Our target is an ArsR-type helix-turn-helix protein, from a family best known for regulating transcription. The site is a helical patch and its adjoining loop, and the binder is a nanobody. Every structure and binding outcome here is a prediction, with no measured affinity behind it.

The target sequence: MADLFKALADSTRRIIMDELALRDGQTLFEICGRLAMIHELAMSRQAVSQHLAVLEDAGLVISRREGRYKLHHLDTAPLREIAERWPQTHTNDQGTNQ

The starting nanobody: EVQLVESGGGLVQPGGSLRLSCAASGFTSNPFYNIHWVRRAPGKGEELVARLSVLFGYTYYADSVKGRFTISADISKNTAYLQMNSLRVEDTAVYYCARRDFYVIGGNFYETPLHWGQGTLVTVSS

Backbone model:
Amino acid sequence: MADLFKALADSTRRIIMDELALRDGQTLFEICGRLAMIHELAMSRQAVSQHLAVLEDAGLVISRREGRYKLHHLDTAPLREIAERWPQTHTNDQGTNQ
Amino acid sequence: EVQLVESGGGLVQPGGSLRLSCAASGFTSNPFYNIHWVRRAPGKGEELVARLSVLFGYTYYADSVKGRFTISADISKNTAYLQMNSLRVEDTAVYYCARRDFYVIGGNFYETPLHWGQGTLVTVSS
Repeated sequence: MADLFKALADSTRRIIMDELALRDGQTLFEICGRLAMIHELAMSRQAVSQHLAVLEDAGLVISRREGRYKLHHLDTAPLREIAERWPQTHTNDQGTNQ
Repeated sequence: EVQLVESGGGLVQPGGSLRLSCAASGFTSNPFYNIHWVRRAPGKGEELVARLSVLFGYTYYADSVKGRFTISADISKNTAYLQMNSLRVEDTAVYYCARRDFYVIGGNFYETPLHWGQGTLVTVSS
């Protein structure tokens, strides 16, 4: 829970999550390219890999080998598990739980 | 060396259309670049109007031009475009294209500073 909030506090990590939400299953190279070209955040592979490791430790990213590539996937289940720990049985207007 | 040349500006009535071109020469031929259209109205600062990430097809538009302007590129002609529809008097400005290239060393992306064209004047008036 503390690791989750720390993982989300960094703006670069939130951008990585946004990009994975738009296109899931990316290699490190693809993520670096999107950060550089779309967000003008040119970063080394090592720096981006460290961000991904923080997201993985928080359970927000899952890495899988698919063919010859390591693909990174977004997983928001940790956010839902927190929301479900103390369930509210009413529906909020517009449904803010995801 | 590297050069960006804008064209297509001119005088147009409100509600009219113009298409700006940005012809590039001397740059690498690969698709690893961003194209920006930036405008400066008299007595005002610079406003980023649109940006295209050519490799990924991502676009950005300023709120003031959304739905009216469209950025595009023809990689084979080394040319980017800004289609400007439903022009308003407040669109009067000098329009500049600017290009930032990216290159890959050891799997890392690196970027150049922006390279700027000389601008083309767009005047929207009755």

Numbering runs sequentially along each chain and follows no antibody scheme. At the start, the nanobody's Asn34 in CDR1 and Ser53 in CDR2 hydrogen-bond to the backbone of target Met37. Leu55, Phe56 and Tyr58 of CDR2 lie against the same helix, as do Phe102, Val104 and Phe109 of CDR3, while Asn108 reaches the backbone of target Arg45. We compare each step with the parent sequence, meaning the best design so far.

We begin in CDR3 with Gly107Tyr, and predicted affinity decreases. The glycine only grazes target Phe29 and Arg45, and with tyrosine the nanobody cannot be placed reliably. There may be too little room for a ring, or the loop may need glycine's flexibility. We keep the glycine.

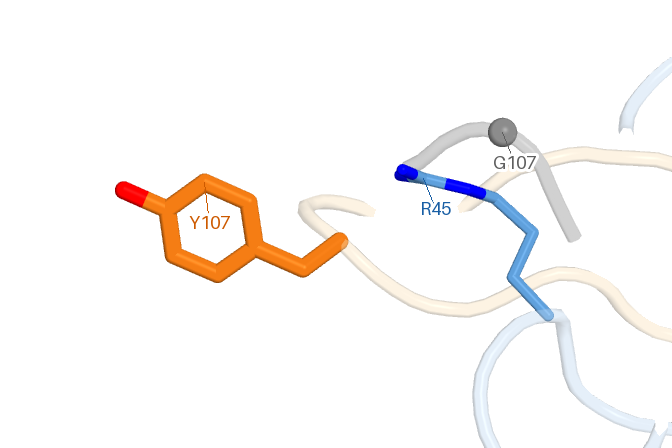
Gly107Tyr is laid onto the parent's pose near target Arg45, with the old side chain gray, the new one orange and target residues blue. In every panel, a dashed line is a polar contact in that particular model; the description keeps to bonds found in a majority of the models.

Phe102Leu, also in CDR3, is predicted to diminish binding sharply. The phenylalanine rests on target Ala36 and Met37, whereas the variant has no dependable pose. Leucine is hydrophobic too, so the position probably calls for the size and flat face of the ring.

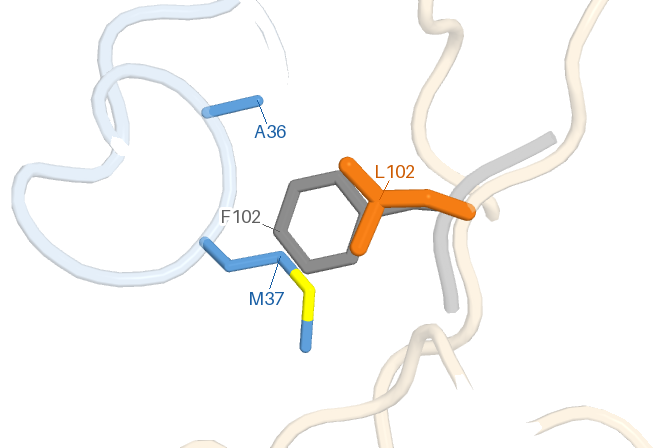
Phe102Leu is shown with target Ala36 and Met37.

Next we pair Asn34Glu in CDR1 with Tyr58Gln in CDR2, and the modelled interface deteriorates badly. In the parent sequence, Asn34 bonds to the backbone of target Met37 and Tyr58 leans on target Ile38. The variant's placement is uncertain. Glutamate lacks asparagine's hydrogen-bond donor and glutamine lacks tyrosine's ring, so either mutation could be responsible.

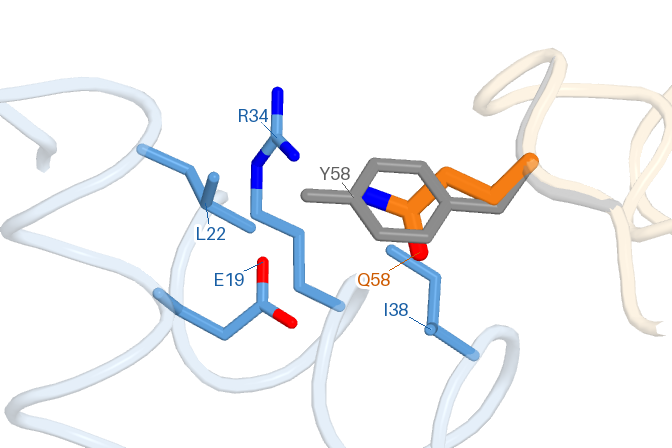
Tyr58Gln is overlaid on the parent's pose, with target Glu19, Leu22, Arg34 and Ile38.

With Ser53Ala in CDR2, predicted affinity increases. Serine's hydrogen bond to the backbone of target Met37 gives way to alanine packing against that residue, and the nanobody's Arg51 gains a salt bridge to target Glu40. A buried hydroxyl has to repay the cost of leaving water, so a methyl group may simply suit this spot better. This variant becomes the parent sequence.

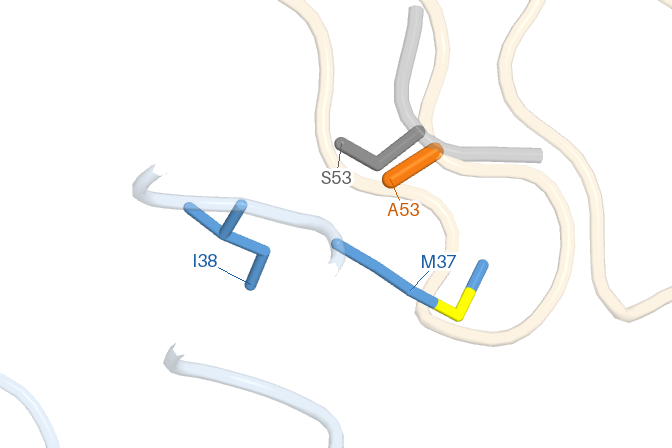
Ser53Ala appears beside target Met37 and Ile38.

Back in CDR3, Gly106Asp makes the nanobody far less likely to bind, by the model. The glycine makes only glancing contact with target Arg45. An aspartate might seem a natural partner for that arginine, but no trustworthy pose emerges. As with its neighbour, the glycine may matter for the shape of the loop.

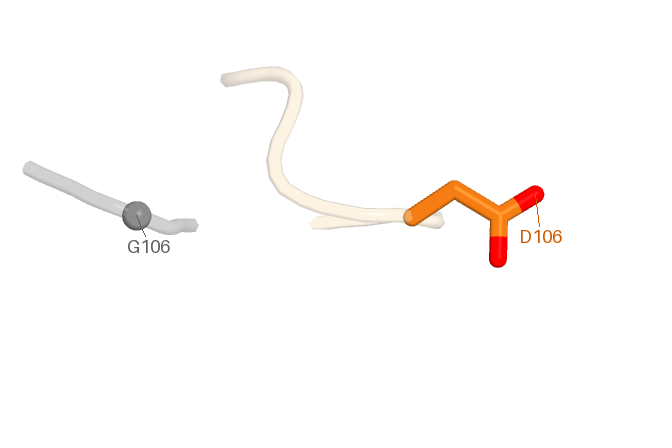
Gly106Asp is laid onto the parent's pose, with no target residue close enough to draw.

Now we combine Tyr33Trp in CDR1 with Tyr103Leu in CDR3, and the modelled interface improves. Position 33 just brushes target Met37 before and after, and position 103 has no lasting target contact either way. Elsewhere, the nanobody's Glu111 settles against target Ala42, while Arg51 loses its salt bridge to target Glu40. These contacts do not clearly explain the gain, and we cannot credit either mutation alone. Both are carried forward.

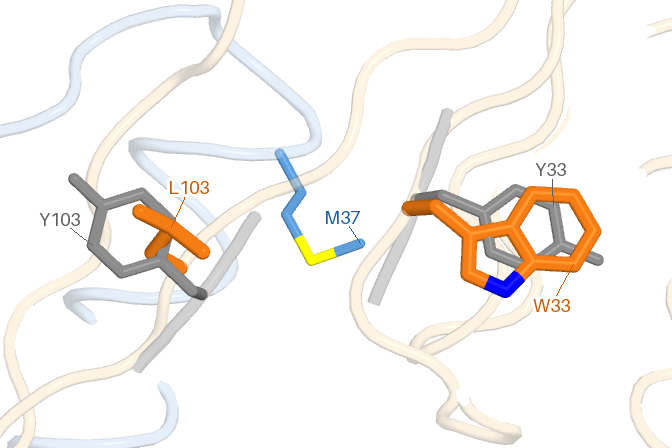
Tyr33Trp and Tyr103Leu are shown with target Met37.

Glu111Pro, in CDR3, is predicted to boost binding. Both residues sit against target Ala42, so the partner is unchanged. Proline may steady the loop, and removing a negative charge near target Glu40 could also help. Pro111 joins the parent sequence.

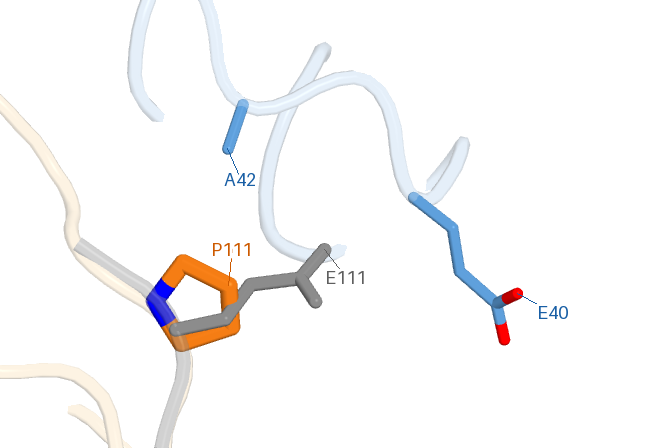
Glu111Pro appears with target Glu40 and Ala42.

Returning to CDR2 with Ala53Tyr, we see predicted affinity decrease. Alanine touches target Met37, while tyrosine reaches Ile38 as well, and the nanobody's Tyr58 gains a hydrogen bond to target Arg34. However, Arg51 of the parent sequence by now hydrogen-bonds to the backbone of target Met37 and Ile38, and those bonds disappear. The ring seems to displace something more valuable than it adds, so alanine stays.

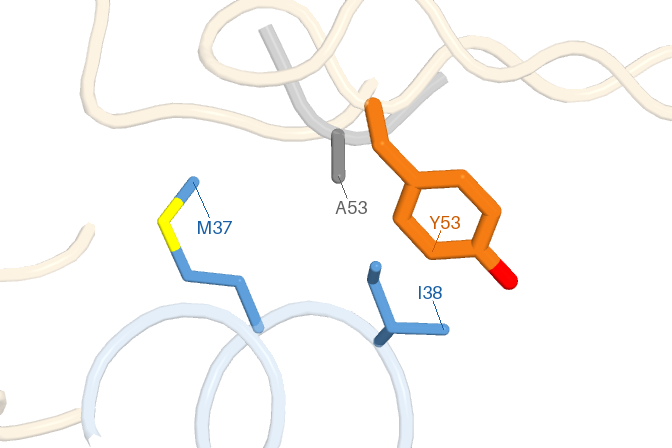
Ala53Tyr is shown against target Met37 and Ile38.

A little further along CDR2, Leu55Phe leaves predicted affinity about the same. Either side chain lies on target Met37, and an added contact between the nanobody's Phe32 and target Phe29 brings no clear benefit. The position appears to accept either hydrophobic shape, and we retain leucine.

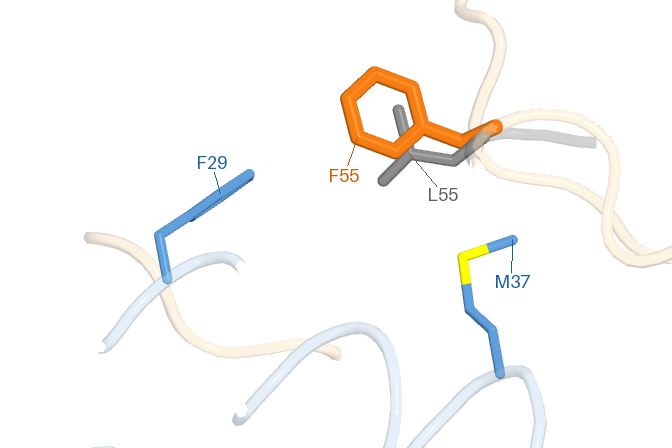
Leu55Phe is drawn with target Phe29 and Met37.

The next step makes two CDR2 mutations, Arg51Lys and Phe56Arg, and predicted affinity decreases steeply. Lys51 forms a salt bridge with target Glu40 in place of arginine's backbone bonds. Phe56 covers target Gly33, Arg34, Met37 and Ile38; of that packing, Arg56 keeps only Ile38, and it pairs with target Glu19 while sitting near the like charge of Arg34. The nanobody's Phe32 also meets target Met37. We cannot divide the blame, but the new salt bridges apparently fail to repay what is lost.

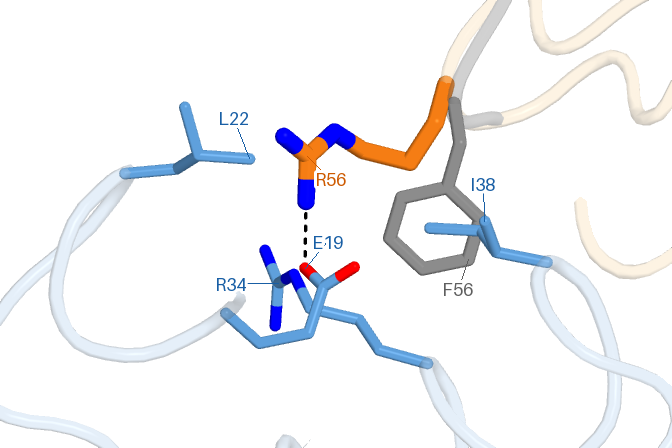
Phe56Arg is shown with the parent laid onto the new pose, among target Glu19, Leu22, Arg34 and Ile38.

With Val54Trp, again in CDR2, the modelled interface is essentially as good as before. Valine skims target Met37, tryptophan makes no consistent target contact, and the nanobody's Phe32 picks up target Phe29. The extra bulk probably lies outside the interface, and the parent sequence stands.

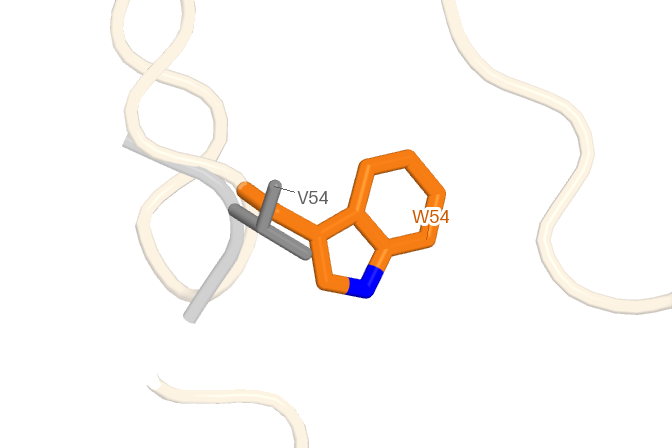
Val54Trp is shown with no target residue near enough to draw.

In CDR3, Asn108Asp has little effect on predicted binding. Aspartate preserves the hydrogen bond to the backbone of target Arg45 and adds contact with Ser44. Both side chains offer an oxygen at the same reach, which may be why they are interchangeable. We stay with asparagine.

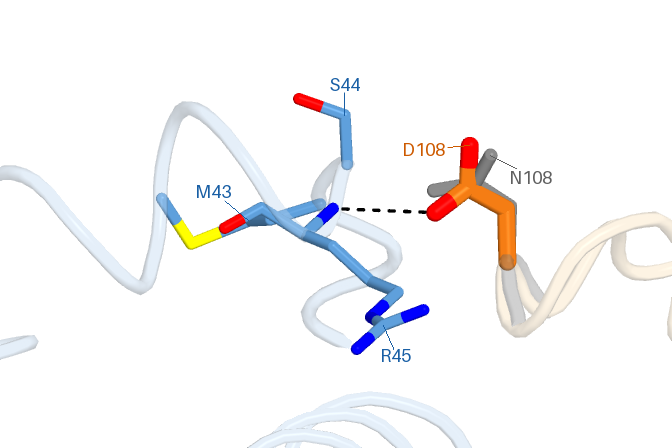
Asn108Asp appears alongside target Met43, Ser44 and Arg45.

At the same position, Asn108Leu is predicted to diminish binding greatly. Leucine touches target Ser44, as aspartate does, but the bond to the Arg45 backbone is gone. Since all three side chains are similar in size, the comparison points to that hydrogen bond as what matters.

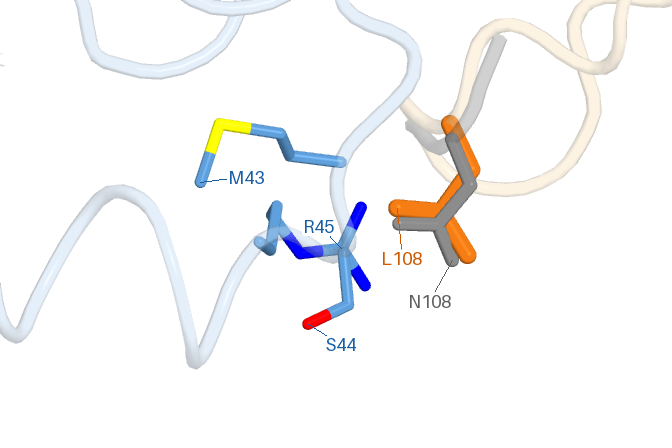
Asn108Leu is drawn with target Met43, Ser44 and Arg45.

When Ala53Phe in CDR2 comes together with Phe102Tyr in CDR3, the modelled interface deteriorates severely. Tyr102 keeps the packing on target Ala36 and Met37 and adds a hydrogen bond to the Ala36 backbone. Phe53 behaves like the earlier tyrosine: it extends to target Ile38, the nanobody's Tyr58 bonds to target Arg34, and Arg51 loses its backbone bonds. That repetition makes bulk at 53 a suspect, though the new hydroxyl at 102 may carry its own cost.

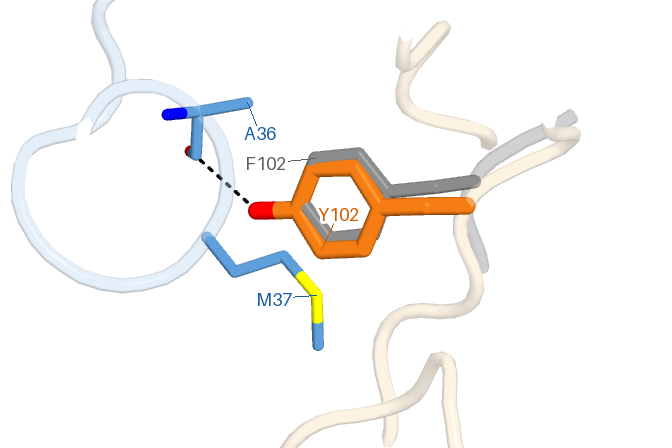
Phe102Tyr is shown beside target Ala36 and Met37.

By the model, the single CDR3 mutation Phe102Asn leaves the nanobody much less likely to bind. Where the ring covers target Ala36 and Met37, the small polar amide scarcely reaches Met37. Together with the leucine result, this suggests a need for a broad nonpolar surface.

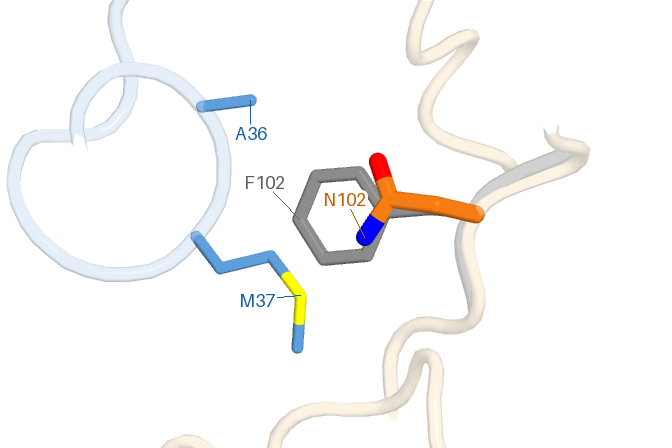
Phe102Asn appears with target Ala36 and Met37.

Combining Phe56Leu in CDR2 with Phe109Tyr in CDR3 decreases predicted affinity. Leu56 holds on to target Arg34, Met37 and Ile38 but loses Gly33. Tyr109 keeps phenylalanine's contacts with target Phe29, Cys32, Gly33, Ala36 and Met37, and the nanobody's Phe32 gains contact with Met37. The cost could come from reduced coverage at 56, a hydroxyl in nonpolar surroundings at 109, or both. Neither mutation is kept.

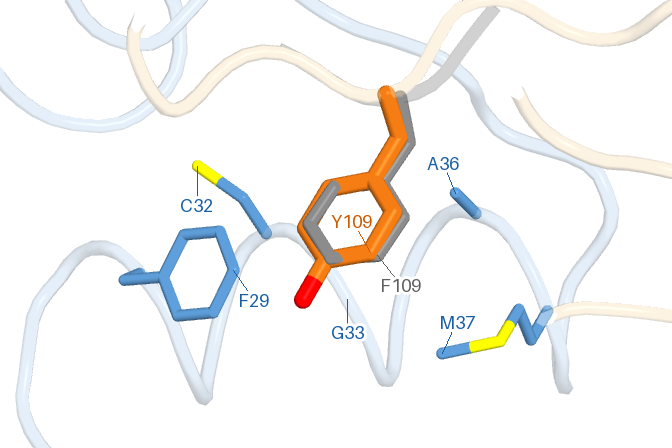
Phe109Tyr is shown among target Phe29, Cys32, Gly33, Ala36 and Met37.

The best design of the series therefore carries Tyr33Trp, Ser53Ala, Tyr103Leu and Glu111Pro. Its predicted binding is far better than that of the start, and its interface is modelled with confidence.

Its sequence: EVQLVESGGGLVQPGGSLRLSCAASGFTSNPFWNIHWVRRAPGKGEELVARLAVLFGYTYYADSVKGRFTISADISKNTAYLQMNSLRVEDTAVYYCARRDFLVIGGNFYPTPLHWGQGTLVTVSS

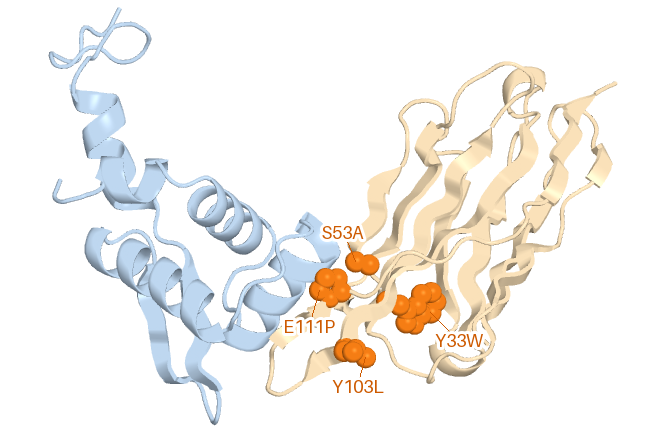
The whole final complex shows the target in pale blue and the nanobody in pale orange, with side chains that differ from the start as orange spheres.

So what does this target want? The predictions favor a hydrophobic surround for target Met37 and its helix. On the nanobody, that means phenylalanine at 102 and, on evidence from paired mutations, at 56 and 109, supported by Tyr58, Val104 and either leucine or phenylalanine at 55. They favor a small alanine at 53, proline at 111 against target Ala42, and Trp33 with Leu103 as a pair.

Around that core, they favor hydrogen bonds to the target's backbone: from Asn34 to Met37, from Arg51 to Met37 and Ile38, and from asparagine or aspartate at 108 to Arg45. The changes to avoid, by the model, are a ring at 53, a smaller side chain at 102, a nonpolar one at 108, bulk or charge in place of the glycines at 106 and 107, and salt bridges bought at the price of packing and backbone bonds.